Student: The target is Si:ch211-66k16.27 from Otomorpha, possibly just one domain: ATFSLREKAQFVDKNYAALIQKVSSVMAIADELKNKGMIHEEKYSEIRAEQTNQGKMRMLFEALNSGGDRVKNDFYYALRDHEPYLFKDLGT

The starting nanobody, numbered sequentially rather than by an antibody scheme, is: QVQLQESGGGLVQAGSSLRLACAATGSISSIYAMGWYRQAPGKQRGMVAIIFSDGIIMYADSVKGRFTISRDNAKNTVYLQMNSLKPEDTATYYCHADLRYRGSGGYYYEDYWGQGTQVTVSS

Folding the sequences together gives this model.
């Protein structure tokens, strides 16, 4: 069993509202996920087209939900790299 | 591949201190984060403390101010200094490491767990 995979995905899910409200580096995170092939090109274009960080993050979450635990794990690490103090605040 | 070896657990009275150590051997240049999780009977495993390779440290609210994580980079060892121990700190404590590897398109991650060390705090 991959407890770490599920736990990291659960971290992402439980912080849905806070992530929508607070993530500012949405495109940097989305670029990283796109480069690894974790989100579909069409969804990436939809994220890019959104005018606000909140809208971008909502669209990114649609891709995370569609991709499941593996994509959420990649998001977890990308979030930590790009938003380390937000990550710290959410993980307490 | 990393191997994690915990030490320092035991049975102590409430108010006492313990220091846990976790030594990492193997592909240690790939370590992204190391830390401690704990699991008490009937509970889900929970984060206690994490130190990231960039030096940022996280603690669970329940241990903040009482526990301190530190790292000796020369020995690739993390320590958990546990002060003012309470019966509710009783758990198996697991060392954990996240490794990061560069691959096609970006970074890839693997995590490793120690076997666990028991900490029992009697009232």
């Amino acid at each position: 069993a991959t407890f770490s995979l599920r736990e990291k995905a659960q971290f992402v899910d439980k912080n849905y509202a806070a992530l929508i409200q607070k993530v500012s580096s949405v495109m940097a995170i989305a670029d990283e996920l796109k480069n690894k092939g974790m989100i579909h090109e069409e969804k990436y274009s939809e994220i890019r087209a959104e005018q606000t960080n909140q809208g971008k993050m909502r669209m990114l979450f649609e891709a995370l939900n569609s991709g499941g635990d593996r994509v959420k794990n990649d998001f977890y690490y990308a979030l930590r790299d790009h938003e380390p103090y937000l990550f710290k605040d959410l993980g307490t | 591949q990393v191997q994690l070896q915990e030490s320092g657990g035991g049975l102590v009275q409430a108010g006492s201190s313990l220091r846990l150590a976790c030594a990492a051997t193997g592909s240690i240049s790939s370590i992204y984060a190391m830390g401690w999780y704990r699991q008490a009977p009937g509970k889900q495993r929970g984060m206690v403390a994490i130190i990231f390779s960039d030096g940022i440290i996280m603690y669970a609210d329940s241990v903040k101010g009482r526990f301190t994580i530190s790292r000796d980079n020369a020995k690739n060892t993390v320590y958990l200094q546990m002060n003012s121990l309470k019966p509710e700190d009783t758990a198996t404590y697991y060392c954990h490491a996240d490794l990061r590897y560069r691959g096609s398109g970006g970074y890839y991650y693997e995590d490793y767990w120690g076997q666990g060390t028991q900490v029992t705090v009697s009232s």

How does it sit?

Tutor: The structures and binding effects here are a model's plausible guesses, not measurements. The nanobody meets a mostly helical surface. In CDR1, Y32 rests against target Y77, R80 and D81. CDR2 covers target R80 and the stretch from P84 to G91, while CDR3 reaches target S4, K8, N35, K36, Y77 and D81. Framework residues add contacts near both ends of the target chain.

Student: Call the best design so far the parent sequence. Before I order D54G with D98L, does that mutant hurt binding?

Tutor: Yes, predicted binding suffers badly. In the parent sequence, D54 forms a salt bridge with target R80, and D98 bridges to target K8 and hydrogen-bonds to target Y77. The mutant has no reliable pose, plausibly because both negative charges are gone.

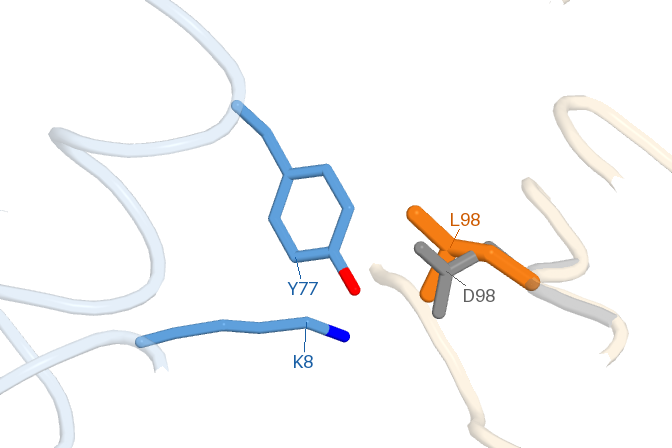
D98L overlaid on the parent pose near target K8 and Y77, with the old side chain gray, the new orange and target residues blue. Dashes in these pictures mark polar contacts in a single prediction; the description keeps to bonds found in a majority of the models.

Student: In which direction do D54F and Y107L push binding?

Tutor: Sharply downward, in the prediction, with no trustworthy pose. Phenylalanine cannot pair with the charge of target R80. Y107 holds target K36 through a backbone hydrogen bond, so D54F is the likelier cause, though unproven.

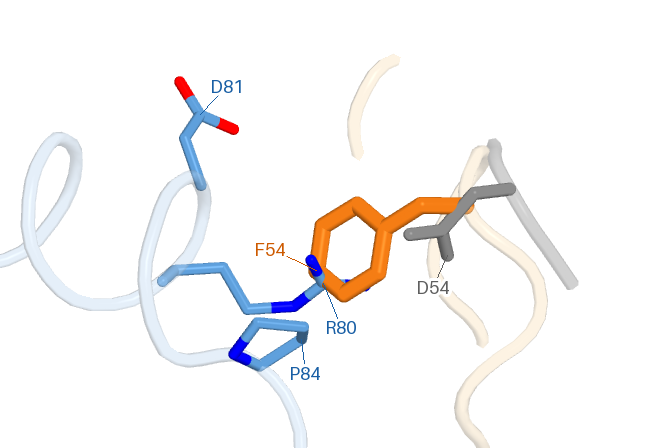
D54F overlaid on the parent pose near target R80, D81 and P84.

Student: Does Y32W with G105S reduce binding?

Tutor: No, it increases predicted binding, and this becomes the parent sequence. W32 keeps the hydrogen bond to target D81 and the packing on target Y77 and R80, and adds target Y76. S105 retains the backbone bond to target N35. Y109 gains a hydrogen bond to target D81, while D61 and Y108 lose their packing. The larger ring may fill its site better, but neither replacement is tested alone.

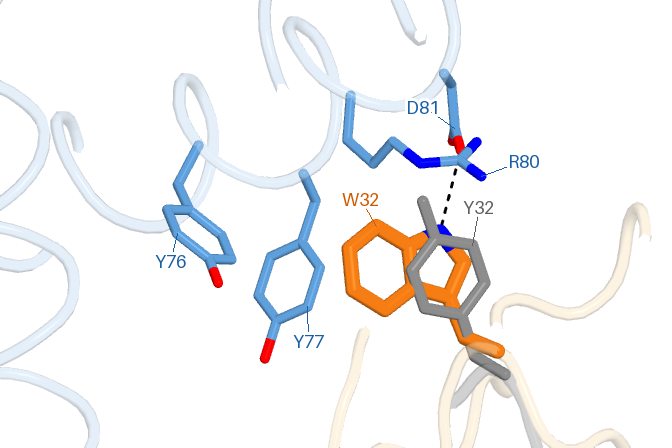
Y32W beside target Y76, Y77, R80 and D81.

Student: Claim: R100K with G106D binds better than the parent sequence. Agree or disagree?

Tutor: Disagree; it is predicted to be about equal and is not kept. Binder position 100 gives up a faint contact with target D81, and D106 settles against target K36. The hydrogen bonds from S105 and Y109 disappear, perhaps offsetting that gain.

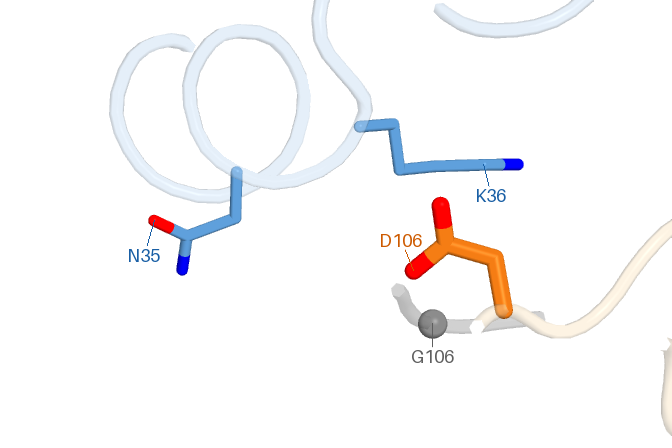
G106D beside target N35 and K36.

Student: If we introduce D54E and Y59H, should we expect improvement?

Tutor: No, expect a steep decline. E54 still bridges to target R80, and H59 loses only a marginal contact with target T92. Despite some new contacts, hydrogen bonds vanish between I57 and target K88 and between W113 and target S4. Glutamate's extra length may displace CDR2.

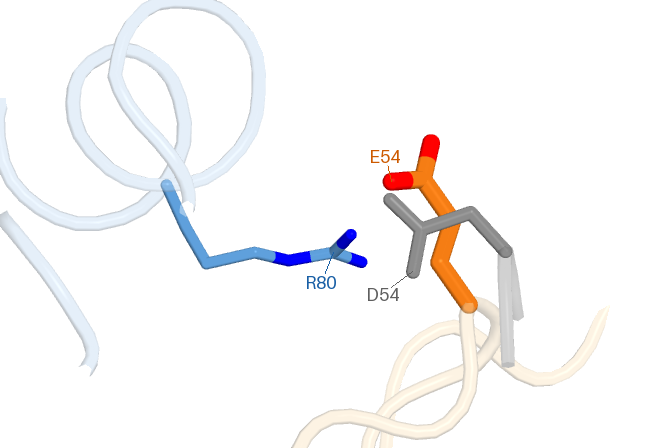
D54E beside target R80.

Student: With W32R and D54W, is binding tightened or loosened?

Tutor: Greatly loosened, by the look of the prediction, which finds no dependable pose. Arginine would put positive charge near target R80, just as D54W removes that residue's acidic partner.

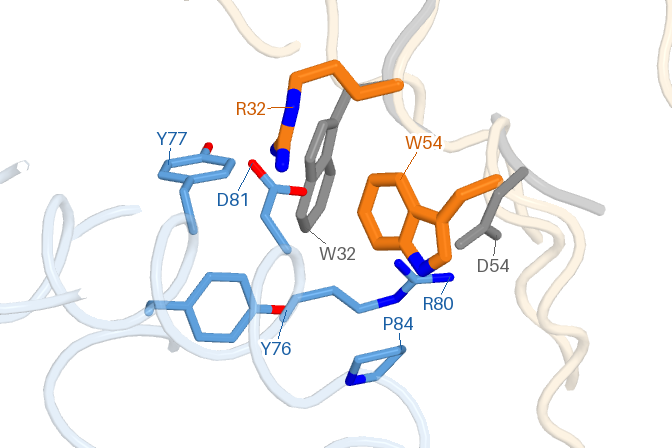
W32R and D54W overlaid on the parent pose near target Y76, Y77, R80, D81 and P84.

Student: Before F52L and D98L go on the order sheet, do they hurt?

Tutor: Yes, modelled binding suffers severely, and the placement is uncertain. F52 normally lies against target R80 and F87. Leucine may cover them less well, and L98 cannot form the salt bridge to target K8.

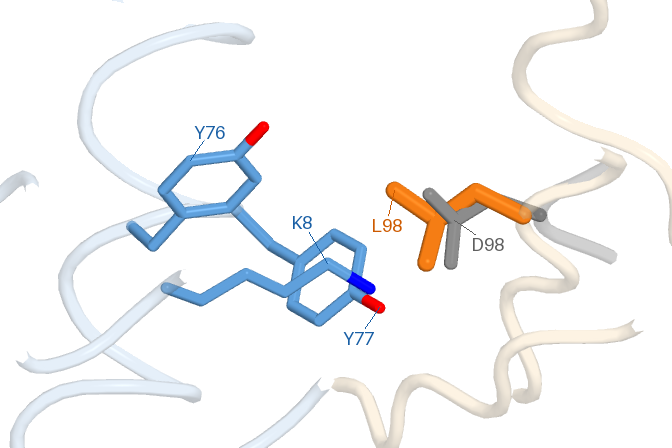
D98L overlaid on the parent pose near target K8, Y76 and Y77.

Student: Which way do F52W and Y107R move binding?

Tutor: Far downward, as computed. W52 still meets target R80 and F87, and R107 adds a salt bridge to target E32. However, M58 trades target F87 for T92, and S105 loses its backbone bond. The bulkier ring may crowd CDR2.

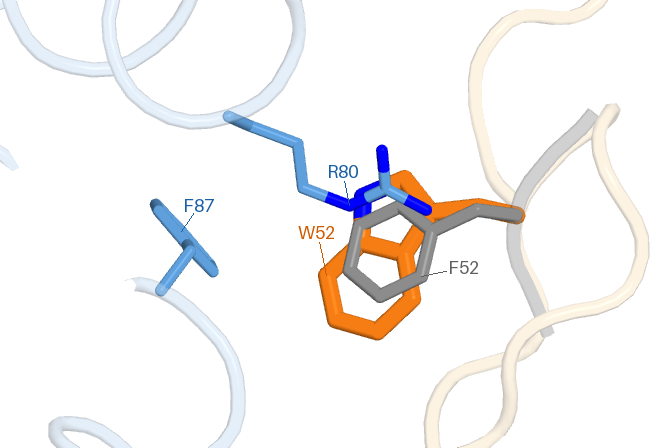
F52W beside target R80 and F87.

Student: Do F52Y and Y109W reduce binding?

Tutor: Yes, a large reduction is predicted, with no credible pose. F52 contacts target R80 and F87, and Y109 contacts target Y77 and D81. Both stay aromatic, so perhaps one site cannot accommodate the added hydroxyl or larger ring.

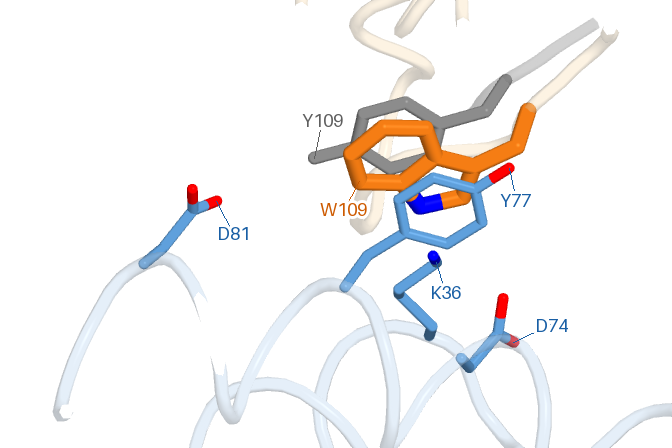
Y109W overlaid on the parent pose near target K36, D74, Y77 and D81.

Student: Claim: I57V with S105W is a better binder. Agreed?

Tutor: No, it is computed to be about equal, so the parent sequence stays. Both positions keep their backbone hydrogen bonds, to target K88 and N35 respectively, which may explain why the side chains matter little.

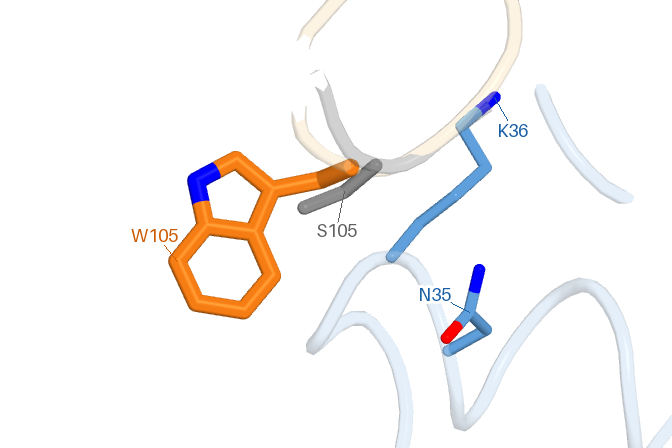
S105W beside target N35 and K36.

Student: Should we expect W32Y with M58F to improve the binder?

Tutor: No, expect a major decline. Y32 loses target Y76 and the bond to target D81. F58 gains target F11 but leaves target K88, while I56 loses its packing and I57 its backbone bond. A rigid ring may fit here less well than flexible methionine.

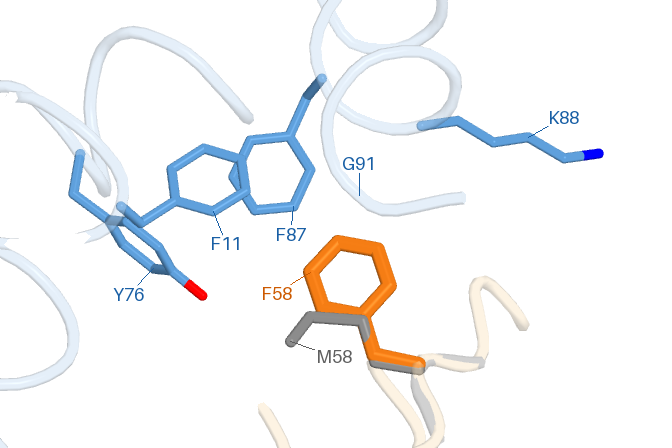
M58F near target F11, Y76, F87, K88 and G91, with the old binder overlaid on the new pose.

Student: Do S105G and G106T tighten or loosen binding?

Tutor: Seemingly neither, in the model, and they are not kept. G105 lets go of target N35, while T106 leans on target K36, possibly an even trade.

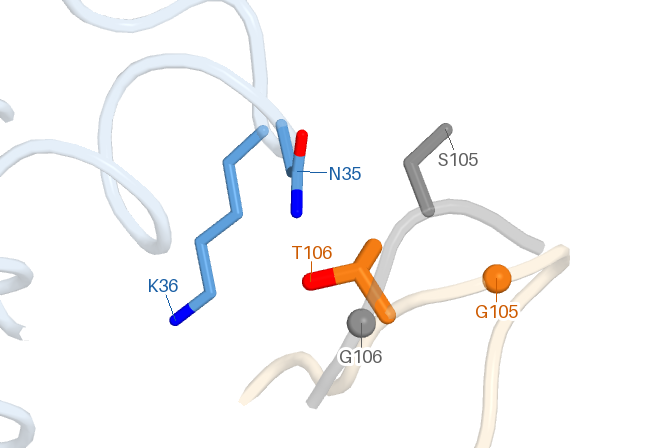
S105G and G106T beside target N35 and K36.

Student: Before I order W32M with Y107V, does it hurt binding?

Tutor: Yes, predicted binding suffers greatly, and no pose is convincing. Methionine lacks the broad ring that covers target Y76, Y77 and R80, and the NH that can bond to target D81. Branched valine might also disturb the backbone bond to target K36.

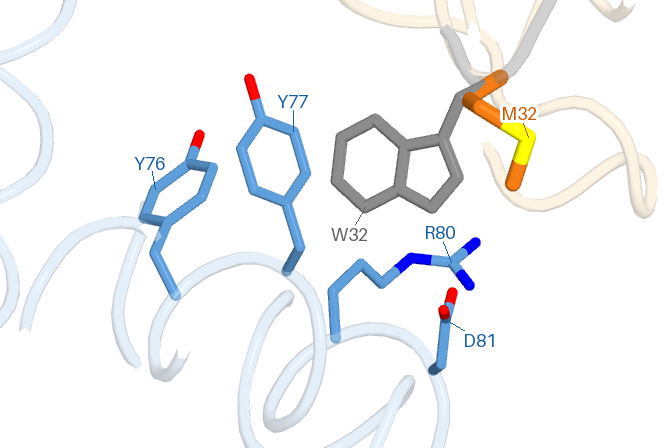
W32M overlaid on the parent pose near target Y76, Y77, R80 and D81.

Student: In which direction do Y59T and S105G push binding?

Tutor: Upward, by prediction, making this the parent sequence. T59 only grazes target T92, as tyrosine does. G105 gives up its bond to target N35, and Y108 regains its packing on target K36. These small shifts do not clearly explain the gain.

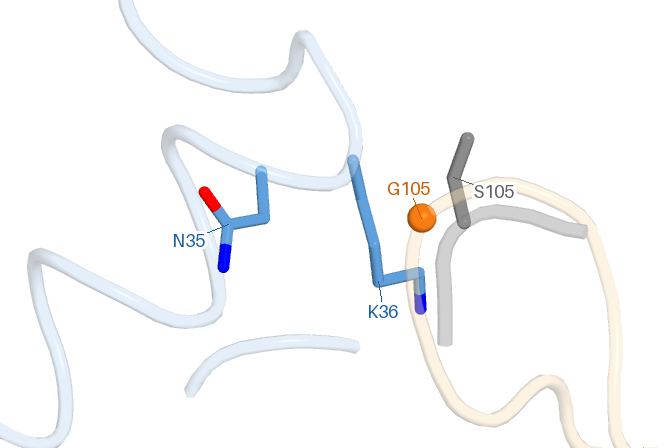
S105G beside target N35 and K36.

Student: Does H96Y with Y109V reduce binding?

Tutor: Yes, modelled binding falls. Y96 loses light contacts with target S4 and K8. V109 still touches target Y77 but has no hydroxyl for target D81, and D98 also parts from target Y77. New contacts from framework Y37 apparently do not compensate.

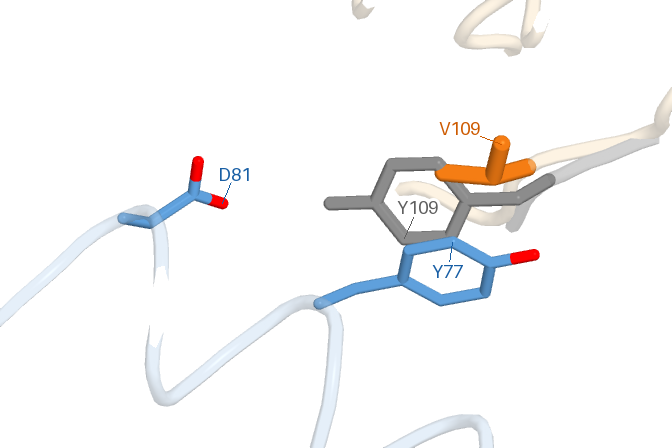
Y109V beside target Y77 and D81.

Student: Claim: Y107R with D111E beats the parent sequence. Agree or disagree?

Tutor: Disagree; it is predicted to bind worse. Both positions keep their hydrogen bonds and add salt bridges, R107 to target E32 and E111 to target K8, while Y108 leaves target K36. The bridges may not repay the cost of desolvating and ordering flexible charged side chains.

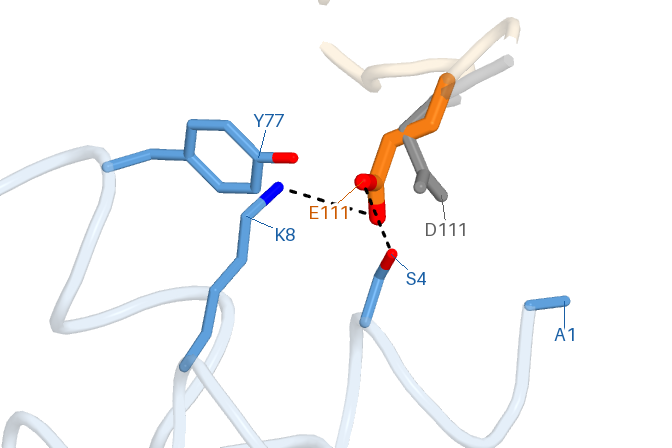
D111E beside target A1, S4, K8 and Y77.

Student: If we introduce D54W and Y108D, should binding improve?

Tutor: No, expect a large decline, with no settled pose. Tryptophan cannot supply the salt bridge to target R80, and D108 removes the ring resting on target K36.

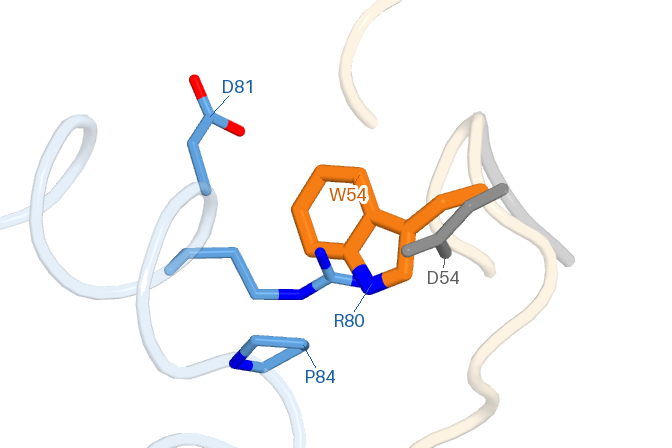
D54W overlaid on the parent pose near target R80, D81 and P84.

Student: With I57L and T59E, is binding tighter or looser?

Tutor: Seemingly neither, as modelled, so the parent sequence stands. L57 keeps the backbone bond to target K88, and E59 still just brushes target T92. Neither side chain appears to do much at the interface.

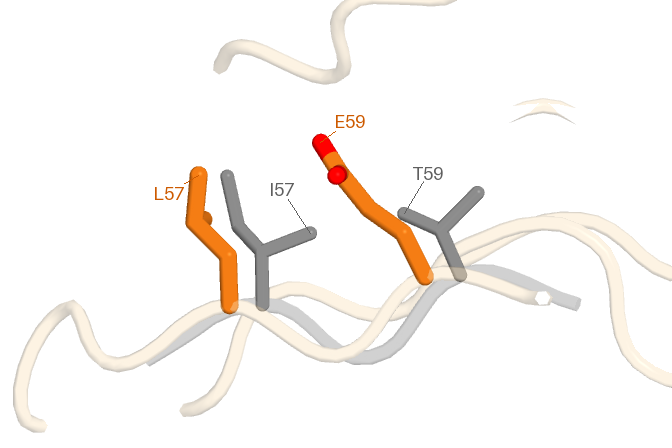
I57L and T59E, with no target residue near enough to draw.

Student: Before I add D54E with Y108F to the order, does it hurt?

Tutor: Yes, predicted binding suffers heavily. F108 loses target K36. E54 keeps its bridge to target R80, but I56 leaves target Y85, and I57 and M58 leave target K88. Both D54E mutants lose the I57 backbone bond, suggesting that the longer acid shifts the loop.

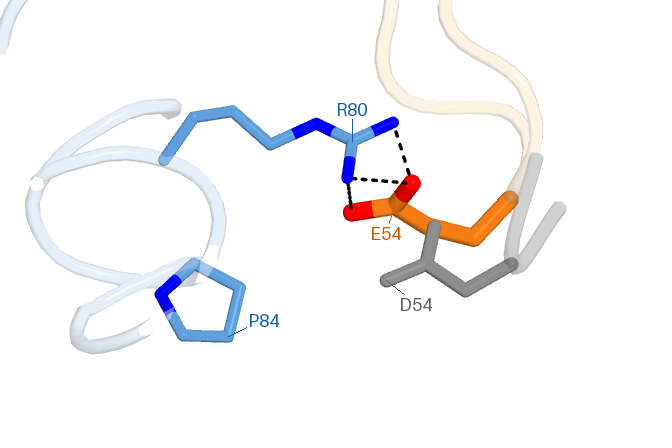
D54E beside target R80 and P84.

Student: Which design comes out best?

Tutor: The one carrying Y32W and Y59T, with position 105 back to glycine. It has a confidently modelled interface and is predicted to bind better than the start: QVQLQESGGGLVQAGSSLRLACAATGSISSIWAMGWYRQAPGKQRGMVAIIFSDGIIMTADSVKGRFTISRDNAKNTVYLQMNSLKPEDTATYYCHADLRYRGSGGYYYEDYWGQGTQVTVSS

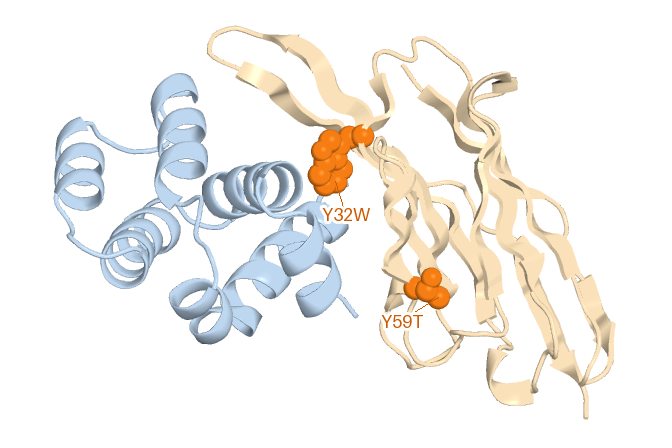
The final complex, with the target pale blue, the binder pale orange and side chains differing from the start as orange spheres.

Student: What does this target want from a binder?

Tutor: The replacements all come in pairs, so individual preferences are inferred. The predictions favor tryptophan at binder position 32 against target Y76, Y77 and R80, and tyrosine at 109, both hydrogen-bonding to target D81. They favor aspartate at 54 for target R80 and at 98 for target K8. F52, I56 and M58 supply hydrophobic packing around target P84, Y85 and F87. Binder positions 57, 105 and 106 tolerate some variety, and threonine or glutamate serves at 59.

The predictions argue against removing either aspartate, lengthening D54, shrinking W32, or reshaping F52, M58 or Y109. They also favor preserving the existing fit over adding salt bridges.